Client: Which surface of the target, a YunG family protein from Paenibacillus, does this nanobody cover?

Consultant: The N-terminal loop, neighbouring helices and a small patch of strand. Every structure and outcome here is computed, with no experiment behind it.

Client: These are the sequences, each numbered sequentially.

Target: MNTRSFTGTLYDHITAVLLESWSLQTSSKWKADNPALGQCGVTALVVQDHLGGDILKTMTERGWHYYNRINNDVYDFTATQFAGDIEYLHVLSSRADAFSDTNQEQYEALSCKMAELLNGQK

Starting nanobody: DVQLVESGGGLVHPGGSLRLSCAASGRVTRNTDFGWFRQAPGKDREFVAAIIWKYDLTYYADSVQGRFTISRDNDKNSVYLQMNSLKPEDTAVYYCAAGRHVLEVDDAKKYAYWGRGTQVTVSS

This is the structural model for those sequences.
């Protein structure tokens, strides 16, 4: 039986899977007390792989920040990297743009771990 | 464009079981997620269960956890709700719902397609 049962929502499950998947292999800025740090581009790409939709961006003090729009709702899975609120401009971005924030090794690392945890052992 | 038709409702004694079916047709893909919601007279519609097809993941409201099981049949484009240990509080119209990439599975507004409902009555 491949069906797994969880409490909460798929959003909560994806958030937990991302937290477990982020590492120094997915961003050189990763820290145990801020695991989302430096993960926004790679996360936007992998979330789009799984859930479709658009990649959006906004400007922060430290440069462009990438996130997702899925079924017309906006999701910033890496918002916990910021100490306070940021302004969301919802500028349409692209995979190429988000990829400038990461590299092939980091993308493959996150993609592989996400697939493993969302689908169980494949 | 998904059409949903529920069936399997009826009258049952407390402690009994029923199995609801939801026949889906139209553009159903692996990105189509399904939920069951219910509405008792004079109450708001509430979440019962959801199934995320792509990952074979299921979610349940606390009030039905352990008693209800959502499942699907890949061959028939059908979704089921097995309801065991039924209580009078489970009396409601049960609705099948579908949406694409539903993250907040308990939020009825995230489901674009709805069936017309099937009545379940749990009474002595």
């Amino acid at each position: 039986m491949n069906t797994r049962s969880f409490t909460g929502t798929l959003y909560d499950h994806i958030t937990a899977v991302l937290l477990e998947s982020w590492s120094l292999q997915t961003s050189s800025k990763w820290k145990a007390d801020n695991p989302a740090l430096g993960q926004c581009g790679v996360t936007a790409l992998v979330v789009q792989d799984h859930l479709g939709g658009d990649i959006l961006k906004t400007m922060t003090e430290r440069g462009w920040h990438y996130y997702n729009r899925i079924n017309n709702d906006v999701y910033d899975f890496t918002a916990t990297q910021f100490a306070g609120d940021i302004e969301y401009l919802h500028v349409l971005s692209s995979r190429a743009d988000a990829f400038s924030d990461t590299n092939q090794e980091q993308y493959e690392a996150l993609s592989c771990k996400m697939a493993e945890l969302l689908n169980g052992q494949k | 464009d998904v059409q949903l038709v529920e069936s399997g409702g009826g009258l049952v004694h407390p402690g009994g079981s029923l199995r609801l079916s939801c026949a889906a047709s139209g553009r159903v893909t692996r990105n189509t997620d399904f939920g069951w919601f219910r509405q008792a007279p004079g109450k708001d519609r509430e979440f019962v269960a959801a199934i995320i097809w792509k990952y074979d993941l299921t979610y349940y409201a606390d009030s039905v956890q352990g008693r209800f099981t959502i499942s699907r049949d890949n061959d028939k484009n059908s979704v089921y709700l097995q309801m065991n240990s039924l209580k009078p509080e489970d009396t409601a119209v049960y609705y099948c719902a579908a949406g694409r990439h539903v993250l907040e599975v308990d939020d009825a507004k995230k489901y674009a397609y709805w069936g017309r409902g099937t009545q379940v009555t749990v009474s002595s």

I'm worried that T58→Y in CDR2 might wreck binding. Should I be?

Consultant: No, it is predicted to enhance it. Tyrosine keeps threonine's backbone hydrogen bonds with target R4 and F6, but rests on N2 and S5 instead of T3. Binder D56 and Y60 gain backbone bonds to the same loop, suggesting a snugger fit, though binder Y55 leaves target N119. This becomes the best design so far.

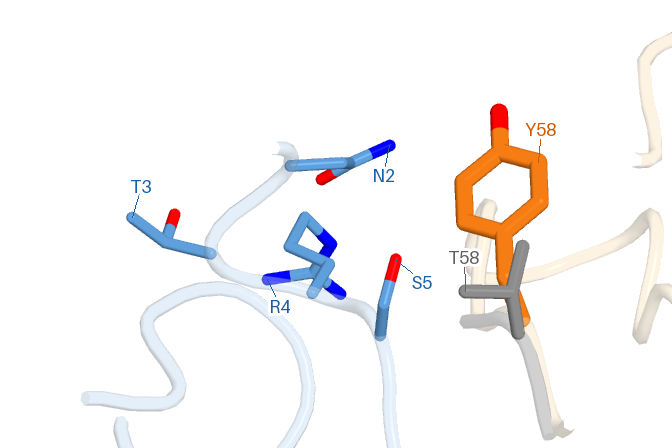
T58→Y beside target N2, T3, R4 and S5, with the old side chain gray, the new orange and target residues blue. The close-ups each come from a single predicted structure, whose polar contacts are dashed; the text goes by what most predictions agree on, which may be fewer bonds.

Client: Does adding I52→K/D56→R retain, exceed or fall short of that design's predicted binding?

Consultant: It falls far short, with no reliable placement. In CDR2, I52 lay against target L10 and D56 bonded through its backbone to R4. Positive charges may suit neither a leucine nor an arginine neighbour, but the changes can't be judged separately.

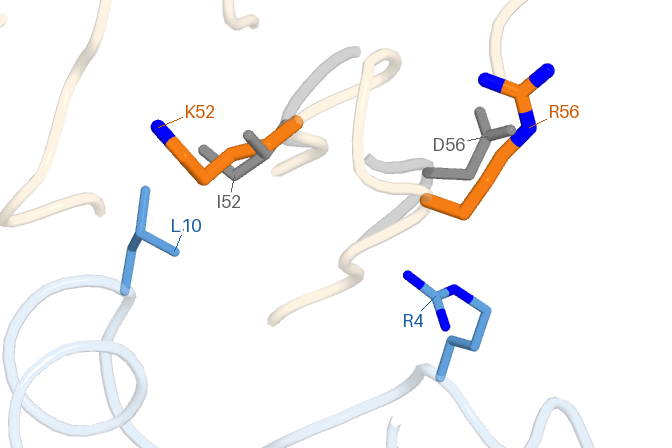
I52→K/D56→R laid onto the earlier pose, near target R4 and L10.

Client: Does E104→S in CDR3 cost us anything?

Consultant: Yes, predicted binding drops sharply, and the pose becomes uncertain. Glutamate both leaned on and hydrogen-bonded to target Y75. Serine is probably too short to do the same.

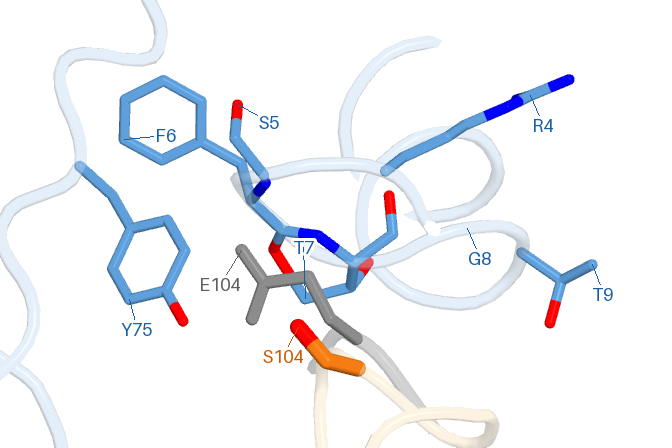
E104→S with target R4 through T9 and Y75.

Client: Should I worry about L57→D in CDR2?

Consultant: Yes, binding is predicted to worsen greatly, with no dependable docking. Leucine nestled against target R4, F6 and H13. Even with arginine nearby, a short, charged side chain is likely a poor substitute for that nonpolar bulk.

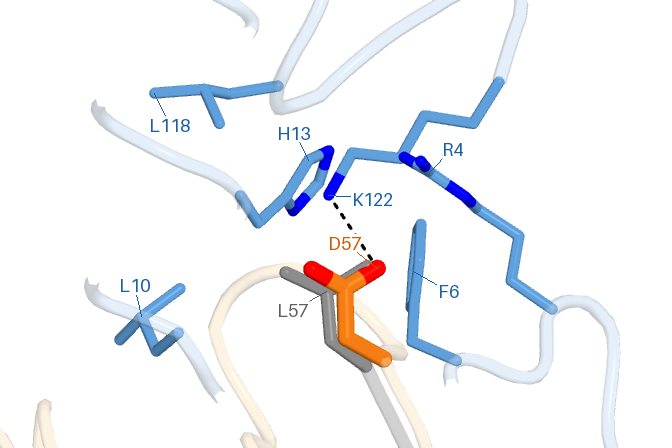
L57→D among target R4, F6, L10, H13, L118 and K122.

Client: How does Y59→R in CDR2 compare with the best design so far?

Consultant: Its predicted binding falls far short. Tyrosine spanned target F6, G8, T9 and L10 and hydrogen-bonded to H13. Arginine touches F6, T7 and G8 and bonds to G8's backbone, but misses T9, L10 and H13. Binder D56 and Y60 also lose their loop bonds. New contacts elsewhere apparently can't replace the ring's fit.

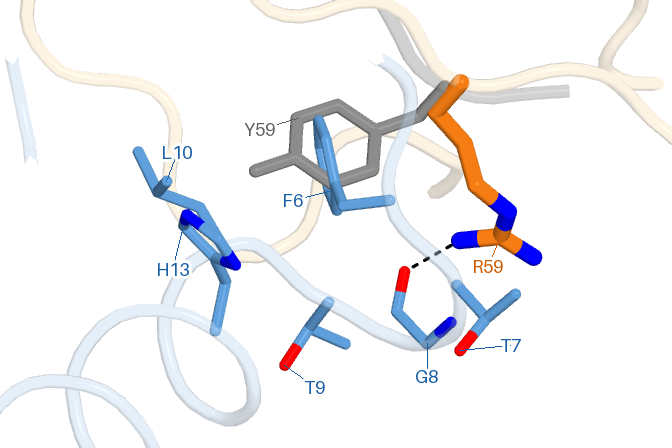
Y59→R beside target F6 through L10 and H13.

Client: Is there a price for Y55→D/L57→R in CDR2?

Consultant: Yes, a large predicted loss, without a convincing pose. Y55 hydrogen-bonded to target H50 and R4 and lay against H50 and L118, while L57 covered R4, F6 and H13. Both become charged, and either could spoil that packing.

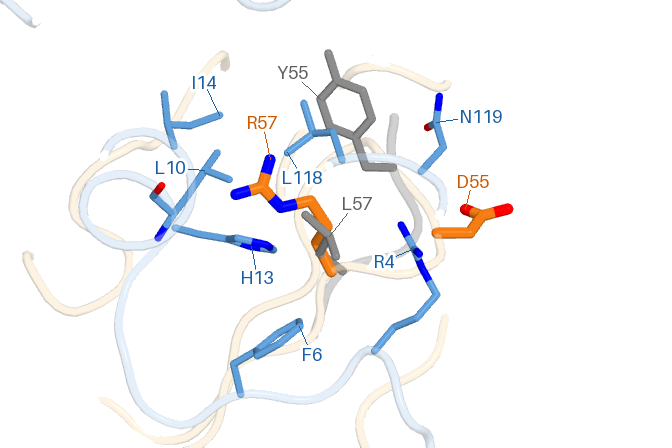
Y55→D/L57→R laid onto the earlier pose, near target R4, F6, L10, H13, L118 and N119.

Client: Might Y55→L/L103→Q damage binding?

Consultant: Yes, it is predicted to suffer badly, and the placement is unclear. Leucine at 55 can't make tyrosine's side-chain bond to target H50. In CDR3, L103 sat among target Y11, L51, I70 and Y75, with backbone bonds to L10 and Y11. Polar glutamine plausibly suits that hydrophobic pocket less, though neither change is isolated.

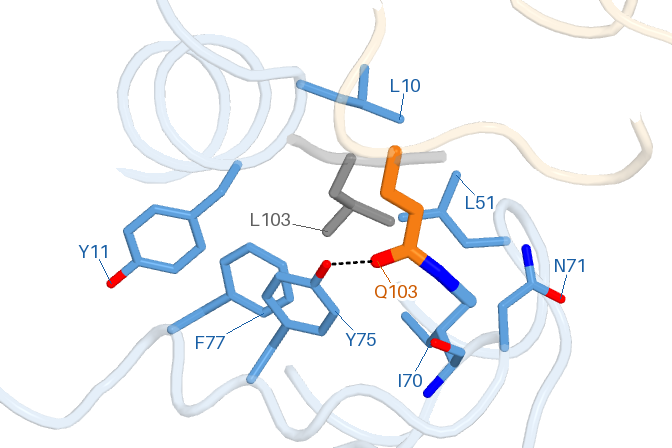
L103→Q among target L10, Y11, L51, I70, N71, Y75 and F77.

Client: Does H101→R/L103→F in CDR3 match, beat or trail the best design so far?

Consultant: It trails far behind in predicted binding, with no trustworthy arrangement. H101 rested on target L51, which also lines L103's pocket. Phenylalanine stays hydrophobic but may be too bulky, or the long, charged arginine may be responsible.

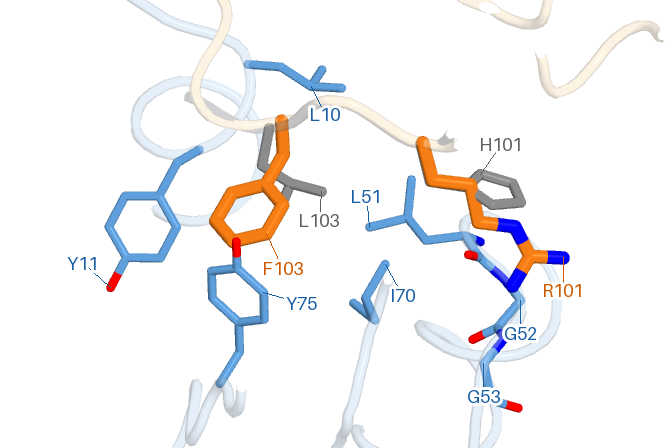
H101→R/L103→F laid onto the earlier pose, near target L10, Y11, L51, I70 and Y75.

Client: Do we give anything up with Y58→V/D106→E?

Consultant: Yes, predicted binding is lower. Valine keeps the backbone pairing with target R4 and F6 but touches T3 and S5 rather than N2 and S5. Binder Y55, D56 and Y60 lose backbone bonds to that loop. In CDR3, position 106 merely goes from grazing target T9 to grazing G8, so I suspect the missing ring, without proof.

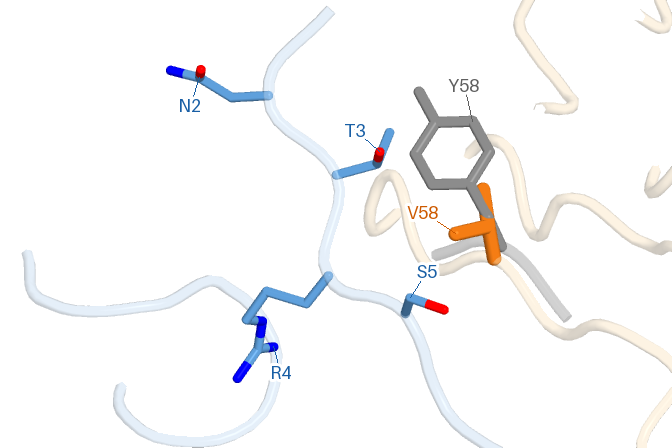
Y58→V beside target N2, T3, R4 and S5.

Client: Is D56→S in CDR2 cause for concern?

Consultant: No, it seems to leave predicted binding about the same. Aspartate's backbone bonded to target R4, whereas serine only brushes it, and binder H101 gains a backbone bond to target N71. The negative charge looks dispensable. The best design so far still carries only T58→Y.

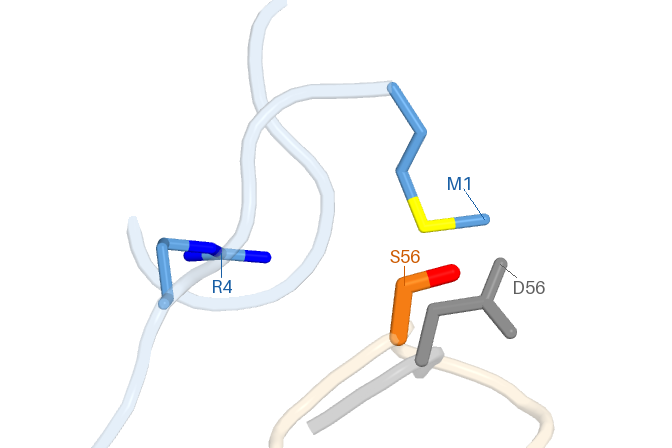
D56→S near target M1 and R4.

Client: Where does Y59→V stand against that design?

Consultant: Far below it in predicted binding, with no settled pose. Valine is hydrophobic, but probably too small to cover target F6 through L10 as tyrosine did, and it has no hydroxyl for H13.

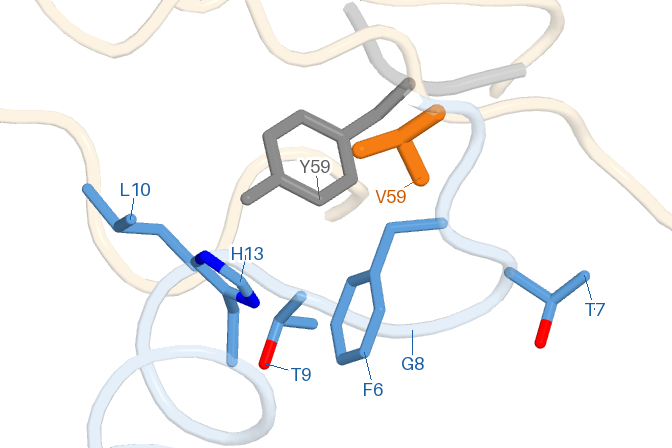
Y59→V beside target F6 through L10 and H13.

Client: Does L57→F/H101→P cost us anything?

Consultant: No, it gains predicted binding. In CDR2, phenylalanine keeps leucine's contacts with target R4, F6 and H13 and also reaches L10 and L118. In CDR3, proline trades histidine's contact with target L51 for I70 and a backbone bond to N71. Fuller nonpolar packing may outweigh binder Y60's lost loop contacts, though the credit can't be divided. Both changes join T58→Y in the best design so far.

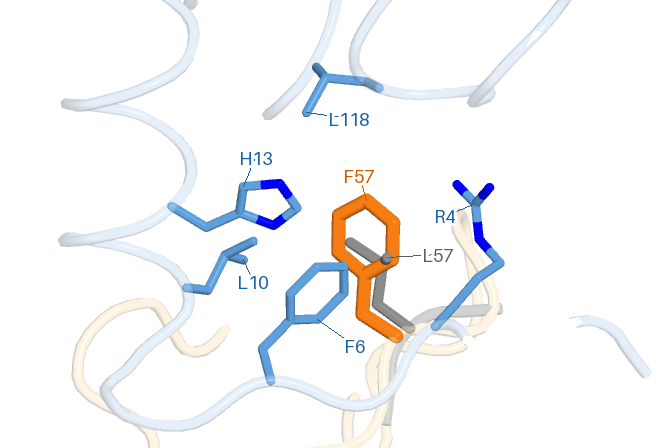
L57→F among target R4, F6, L10, H13 and L118.

Client: Should adding Y55→N/R100→K make me nervous?

Consultant: Yes, expected binding is much weaker, and the docking is doubtful. R100 in CDR3 only skimmed target N71, and lysine keeps its charge. The likelier cause is asparagine failing to bridge target H50 and L118 as Y55 did, but that is inference.

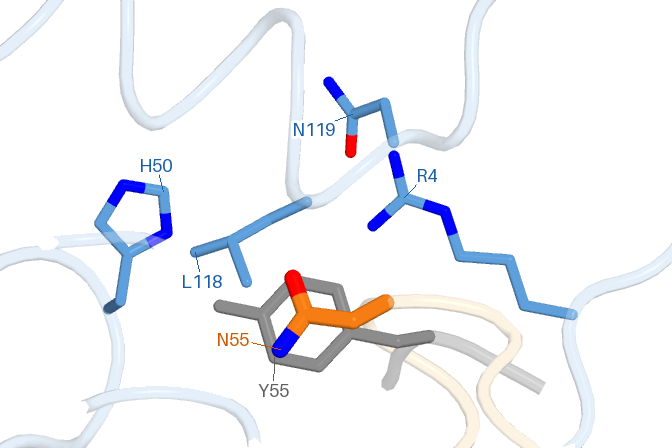
Y55→N near target R4, H50, L118 and N119.

Client: Does Y58→V/L103→Q hold, raise or lower predicted binding?

Consultant: It lowers it greatly, leaving no credible pose. The ring lying on target R4 and S5 goes, as does the leucine among Y11, L51, I70 and Y75. Valine at 58 kept a pose earlier, which casts suspicion on glutamine, although the surrounding design differs.

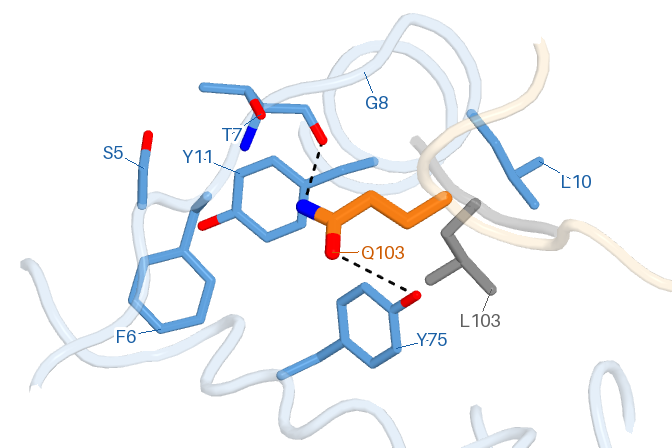
L103→Q with target S5 through G8, L10, Y11 and Y75.

Client: Is anything lost with Y59→H?

Consultant: Yes, much of the predicted binding, along with any clear placement. Here Y59 covers target F6, G8, T9 and L10 without the H13 bond. Histidine's smaller, more polar ring presumably covers that stretch less well.

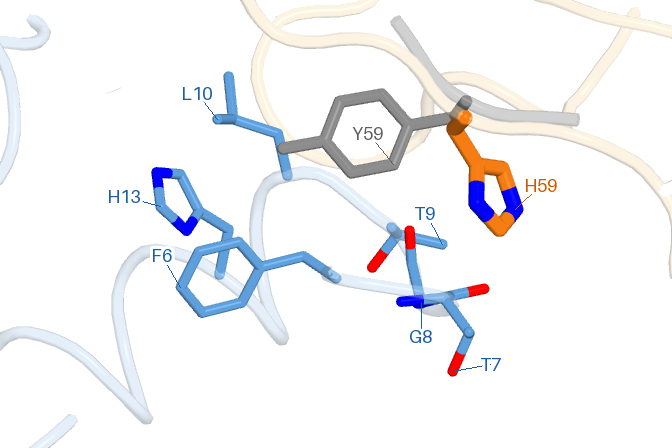
Y59→H beside target F6 through L10 and H13.

Client: Which design comes out best overall?

Consultant: The one carrying L57→F/T58→Y/H101→P. Its predicted binding is far better than the start's, though the modelled interface is only moderately confident.

Final nanobody: DVQLVESGGGLVHPGGSLRLSCAASGRVTRNTDFGWFRQAPGKDREFVAAIIWKYDFYYYADSVQGRFTISRDNDKNSVYLQMNSLKPEDTAVYYCAAGRPVLEVDDAKKYAYWGRGTQVTVSS

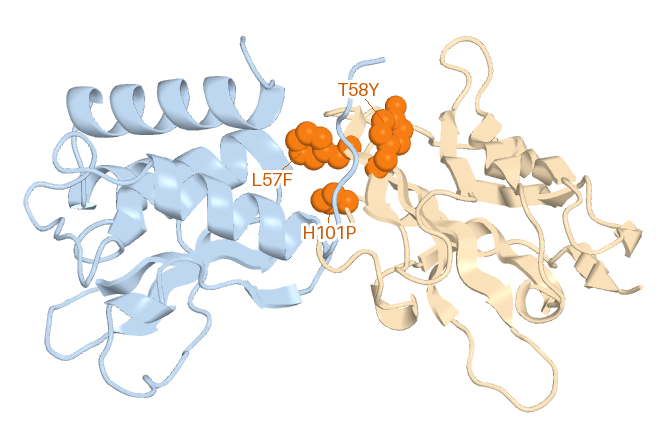
The final complex, with the target pale blue, the binder pale orange and side chains that differ from the start as orange spheres.

Client: So what does this target want from a binder?

Consultant: In CDR2, the predictions favor aromatic side chains: Y55 between target H50 and L118, F57 against F6, L10 and H13, Y58 with its backbone paired to the N-terminal loop, and Y59 lying across that loop. In CDR3, they favor leucine at 103 in the hydrophobic pocket and glutamate at 104 reaching target Y75. Proline at 101 fits alongside F57, binder K110 keeps a salt bridge to target D73, and position 56 tolerates serine.

They disfavor charge at 57, shortening 104 to serine, and arginine, valine or histidine at 59. Replacing I52, Y55 or L103 also looks risky, though that evidence comes only from paired changes.